A lone tryptophan, set on a helix beside a proline-bearing loop, marks this site on the target, the ferredoxin subunit of nitrite reductase and ring-hydroxylating dioxygenase from Actinomycetes. Every structure and outcome here is computed, not measured.

Target sequence: MVEARAQILLHGQDEMVARRVSRVAQERGFSVGRSSESDGRPTAAVLELDQPGALETLREWHERWPETVILGYSAVPDQQLWRAAQRAGCDVVVNRGAVAARLAERLTGGLAQRRFPLLDAADAAGRLGLVCRVPETPVGPVAVYQVAGRLYAIADRCPHAGAQLSTGELDGAVLTCPRHGSQFDVRTGERCRGPADSQARTFTVSREGGQVFLVLPSGEQR

Starting 64-residue minibinder: NSIIVHETKKLAEAGDLEGLRIFLQQMLDEGFSEEQIIKILNRSEEMDLPSIEIALDVFEKMRQ

The binder meets the target with helix 3, helix 4 and the loop between them. Each trial is compared with the parent sequence, the best design so far, and its edits are discarded unless stated otherwise.

Does D48T with L56K hurt or help predicted binding?

Prediction: It hurts greatly. In the parent sequence, loop residue Asp48 grazes target Asn95, and Leu56 on helix 4 rests against target Gln79. The variant cannot be placed with confidence, so its contacts offer no explanation.

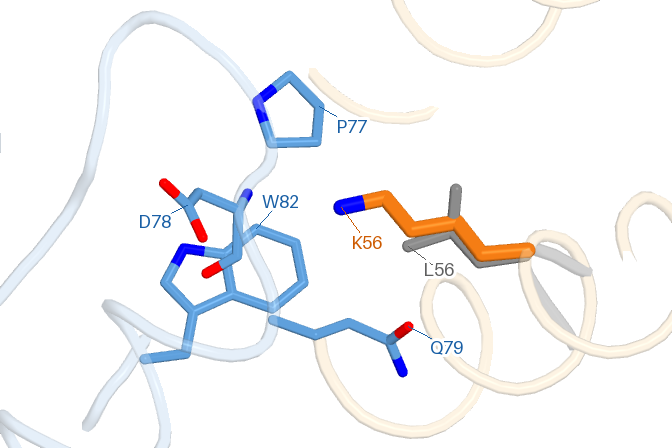
L56K overlaid on the parent pose, with the old side chain gray, the new one orange, and target Pro77, Gln79 and Trp82 blue. The close-ups each come from a single predicted structure, whose polar contacts are dashed; the text goes by what most predictions agree on, which may be fewer bonds.

Could E53Y with L56R weaken the modelled interaction?

Prediction: Yes, it likely weakens it severely. Binder Glu53, on helix 4, lies against target Gln79 and Trp82 before the edits, and no reliable pose remains afterward. Positive charge at binder position 56 may be unwelcome, though neither lysine nor arginine is tested alone.

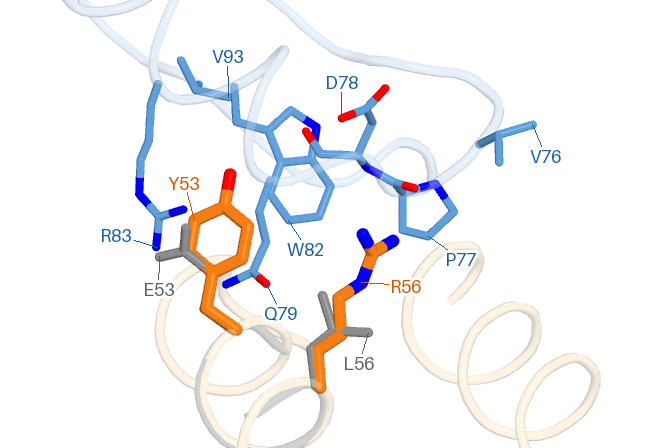
E53Y and L56R overlaid on the parent pose, near target Gln79, Trp82 and Arg83.

Judge the N42D, I52Y variant: does predicted binding drop?

Prediction: Yes, it drops sharply, leaving no dependable pose. Binder Asn42, on helix 3, hydrogen-bonds to the backbone of target Ala75 and Arg96, while Ile52, on helix 4, touches target Asn95. Aspartate lacks asparagine's side-chain hydrogen-bond donor, and tyrosine may be too bulky.

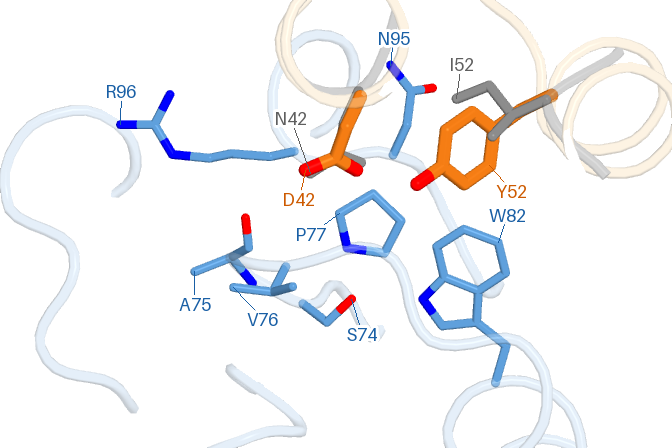
N42D and I52Y overlaid on the parent pose, near target Ala75, Asn95 and Arg96.

Is R43D with L56Q expected to improve, impair or maintain binding?

Prediction: It likely improves it greatly, and this variant becomes the parent sequence. On binder helix 3, Arg43 sits near the equally positive target Arg96, whereas Asp43 forms a salt bridge with it. Binder Gln56 replaces leucine's packing with a hydrogen bond to target Gln79, which also gains bonds to binder Glu53 and Asp57. Either edit could account for the gain, which comes despite binder Lys39 now approaching target Arg96.

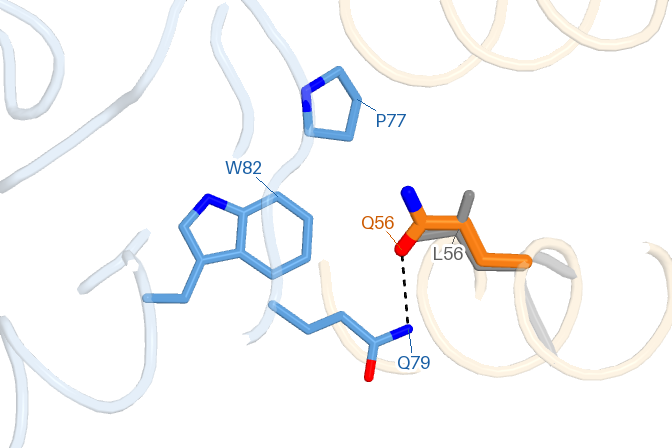
L56Q, with the old binder overlaid on the new pose, near target Pro77, Gln79 and Trp82.

Does N42E with E45Y hurt or help predicted binding?

Prediction: It hurts badly, and the binder's placement becomes uncertain. In the parent sequence, Asn42 bonds to the backbone of target Ser74 and Ala75, and loop residue Glu45 leans on target Ala101. Glutamate, longer than asparagine and charged, may fit that backbone poorly, but the tyrosine could also contribute.

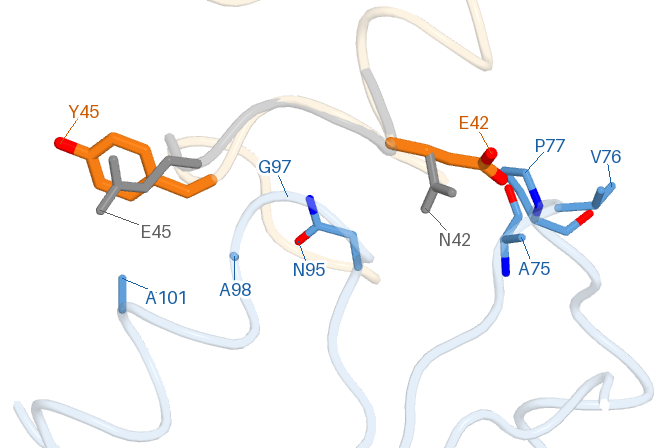
N42E and E45Y overlaid on the parent pose, near target Ala75, Asn95 and Ala101.

Could S44L with E53Q weaken the modelled interaction?

Prediction: Yes, likely by a wide margin, with no convincing pose. Binder Ser44, in the loop, shares a backbone hydrogen bond with target Asn95, and leucine may crowd that spot. Neutral glutamine also cannot keep the salt bridge that binder Glu53 now makes with target Arg83.

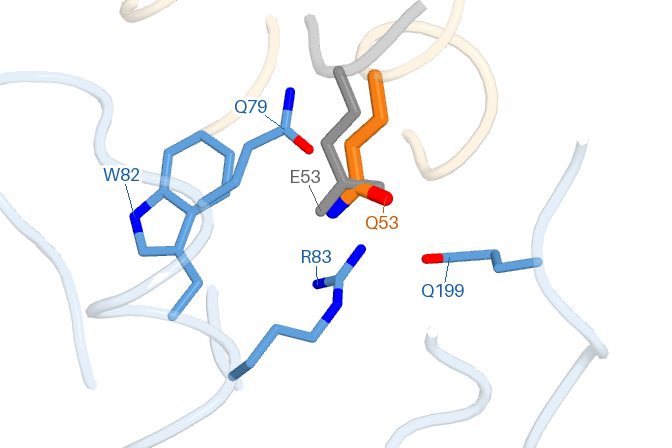
E53Q overlaid on the parent pose, near target Gln79, Trp82 and Arg83.

Judge the E45Q, I52Y variant: does predicted binding drop?

Prediction: Yes, it drops steeply. Binder Glu45 contacts target Ala101, and binder Ile52 fits against target Pro77 and Asn95, but the variant has no trustworthy pose. Both Tyr52 variants fare poorly, suggesting limited room, although each carries another edit.

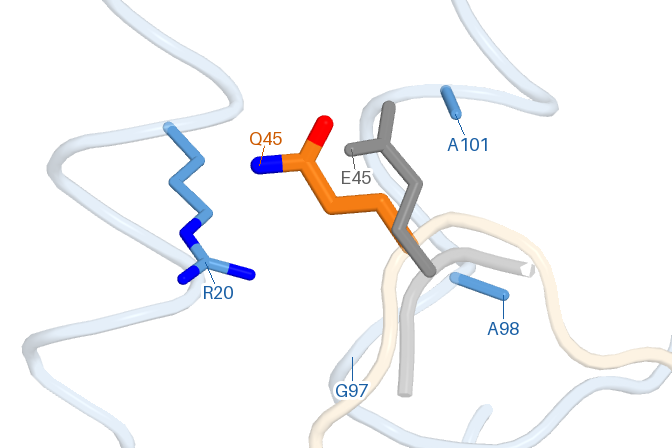
E45Q beside target Gly97, Ala98 and Ala101.

Is N42V with M47Y expected to improve, impair or maintain binding?

Prediction: It likely impairs it heavily, and no clear pose emerges. Valine cannot reproduce the side-chain hydrogen bonds from binder Asn42 to the target backbone. Binder Met47, in the loop, only brushes target Asn95 and Ala98, though a rigid ring there might also interfere.

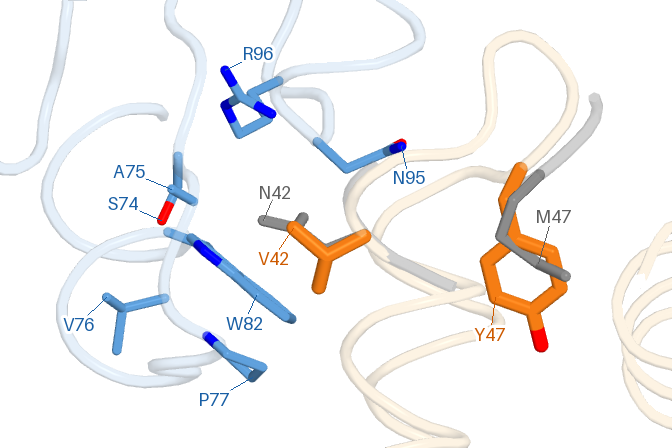
N42V and M47Y near target Ser74, Ala75 and Asn95.

Does S44T with E53F hurt or help predicted binding?

Prediction: It helps, and both edits enter the parent sequence. Binder Thr44 keeps the backbone hydrogen bond with target Asn95. Binder Phe53 gives up glutamate's salt bridge to target Arg83 but spreads across Pro77, Asp78, Gln79 and Trp82. Aromatic rings pack well against proline and tryptophan, which may outweigh losing the hydrogen bonds from binder positions 53, 56 and 57 to target Gln79.

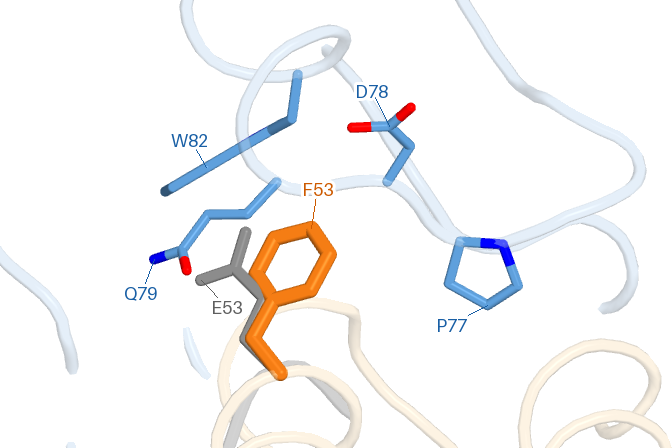
E53F, with the old binder overlaid on the new pose, near target Pro77, Asp78, Gln79 and Trp82.

Could K10R with T44S weaken the modelled interaction?

Prediction: Unlikely; it should stay similar, and the parent sequence stands. Binder position 10, on helix 1, makes no lasting contact either way. Binder Ser44 retains the bond with target Asn95, though binder Asn42 loses one to the backbone of target Arg96. Since restoring serine appears harmless, Phe53 probably supplies the preceding gain.

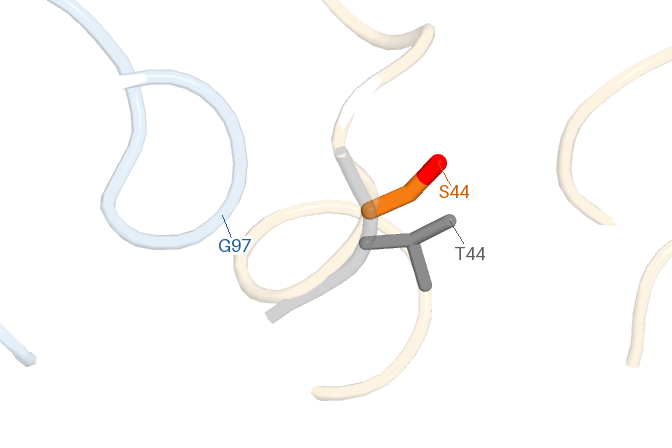
T44S beside target Gly97.

Judge the F53R, Q56Y variant: does predicted binding drop?

Prediction: Yes, it drops a long way. Of phenylalanine's contacts, binder Arg53 keeps only target Trp82. Binder Tyr56 trades glutamine's hydrogen bond to the target Pro77 backbone for packing against Pro77, Gln79 and Trp82, while binder Ile52 loses touch with that proline. A ring at 56 apparently cannot stand in for one at 53.

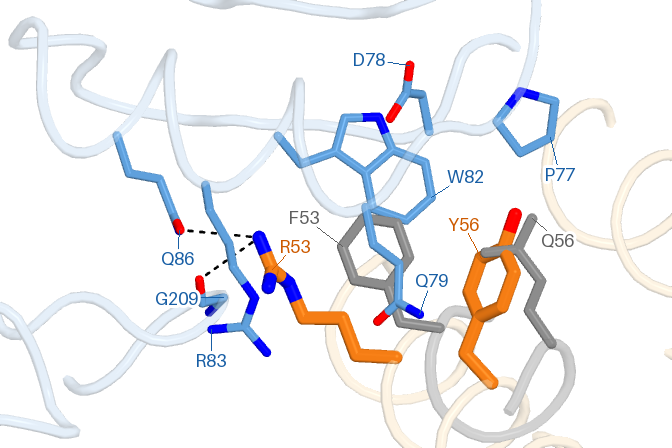
F53R and Q56Y near target Pro77, Gln79, Trp82 and Arg83.

Is D43Q with I52L expected to improve, impair or maintain binding?

Prediction: It likely impairs it greatly. Binder Gln43 merely skims target Arg96 and Gly97, losing the salt bridge. Binder Leu52 keeps isoleucine's contact with target Pro77 but not Asn95. Either loss may matter, and easing binder Lys39 away from target Arg96 does not compensate.

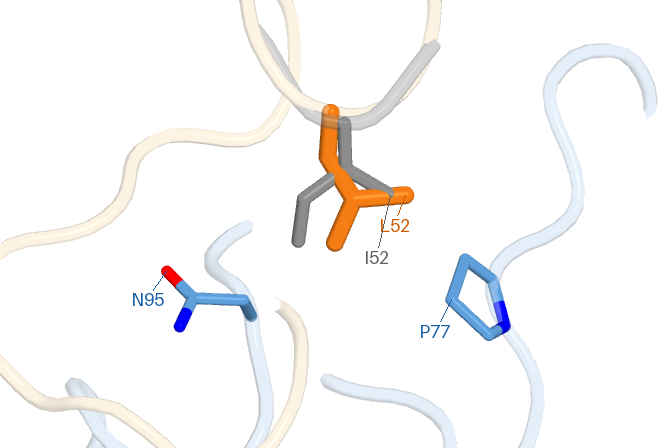
I52L beside target Pro77 and Asn95.

Does E45M with F53N hurt or help predicted binding?

Prediction: It hurts severely, leaving the pose unresolved. Small, polar asparagine probably cannot cover the target surface from Pro77 to Trp82 as binder Phe53 does. Replacing binder Glu45 beside target Ala101 may add to the cost.

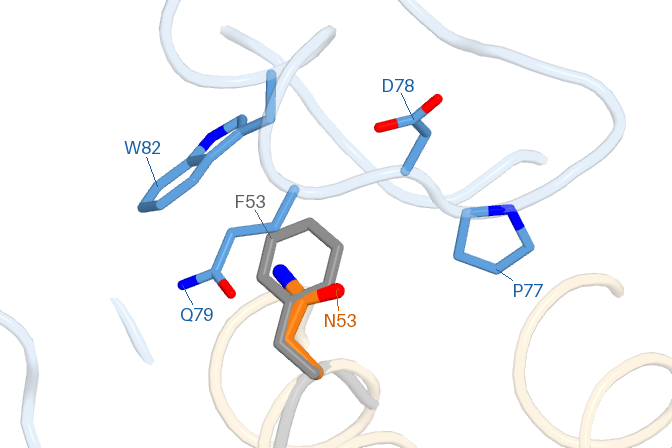
F53N overlaid on the parent pose, near target Pro77, Gln79 and Trp82.

Could A12L with L49K weaken the modelled interaction?

Prediction: Yes, it likely weakens it greatly, with no reliable placement. Binder Ala12, on helix 1, hardly reaches target Ala122, whereas Leu49, on helix 4, nestles against target Val93, Val94 and Asn95. Putting a charge against those valines seems the likelier cause.

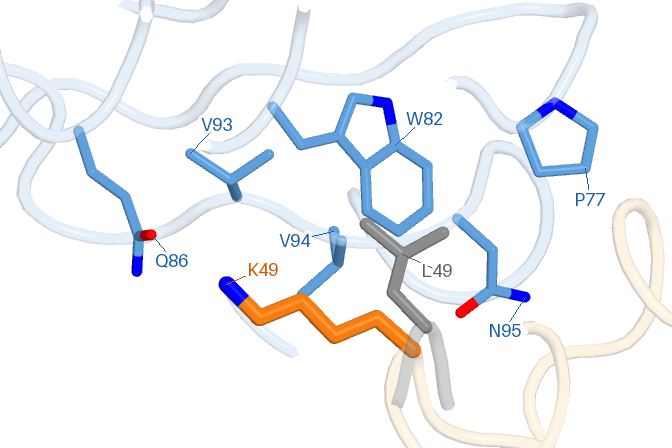
L49K near target Trp82, Val93, Val94 and Asn95.

Judge the N42Y, M47L variant: does predicted binding drop?

Prediction: Yes, it falls sharply, and the pose is uncertain. Binder Asn42 bonds to the backbone of target Ser74, Ala75 and Arg96, an arrangement that bulky tyrosine is unlikely to match. Binder Met47 makes only glancing contact with target Asn95, Ala98 and Arg102, so its replacement may matter less.

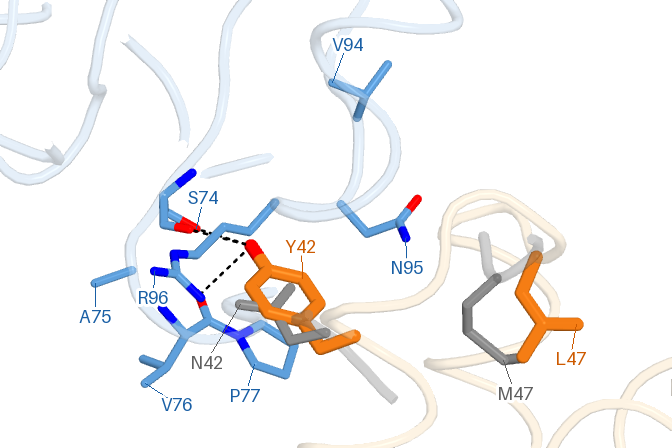
N42Y and M47L near target Ser74, Ala75, Asn95 and Arg96.

Is L49I with F53N expected to improve, impair or maintain binding?

Prediction: It likely impairs it. Binder Ile49 keeps leucine's contacts and adds target Trp82. Binder Asn53 still touches target Gln79 and Trp82 but loses Pro77 and Asp78. Hydrogen bonds to target Gln79 return, while binder Asn42 and Gln56 lose bonds to the backbone of target Arg96 and Pro77, respectively. The missing ring plausibly explains the decline.

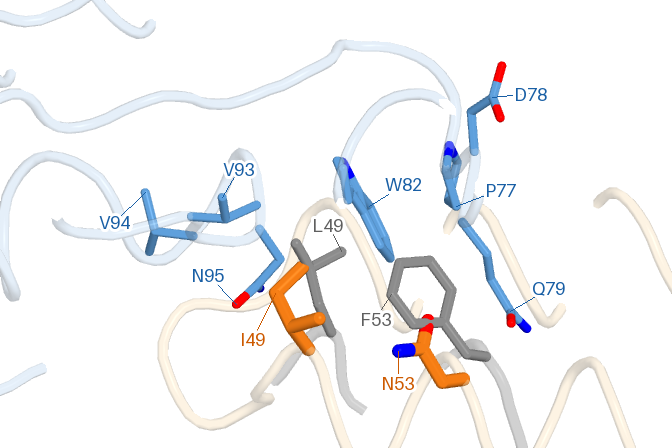
L49I and F53N near target Gln79, Trp82, Val93 and Asn95.

The best design overall comes from trial 9. It carries R43D, S44T, E53F and L56Q, and is predicted to bind far better than the start.

Final sequence: NSIIVHETKKLAEAGDLEGLRIFLQQMLDEGFSEEQIIKILNDTEEMDLPSIFIAQDVFEKMRQ

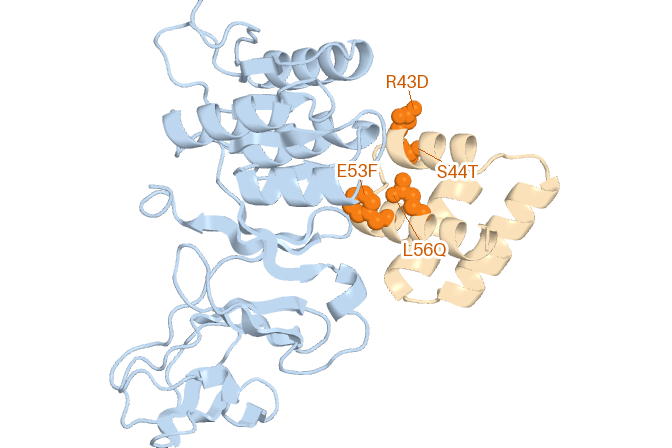
The final complex, with the target pale blue, the binder pale orange and side chains that differ from the start as orange spheres.

Because the edits come in pairs, the preference at each position is an inference. On binder helix 3, the predictions favor Asn42, whose amide bonds to the target backbone, and an acidic residue at 43 facing target Arg96. In the binder loop, they favor serine or threonine at 44 and keeping Glu45. On helix 4, they favor an aliphatic residue at 49 against target Val93 and Val94, isoleucine at 52, phenylalanine at 53 across target Pro77 and Trp82, and neutral, polar glutamine at 56. They argue against replacing binder Asn42, placing leucine at 44 or tyrosine at 52, and putting positive charge at 43, 49, 53 or 56.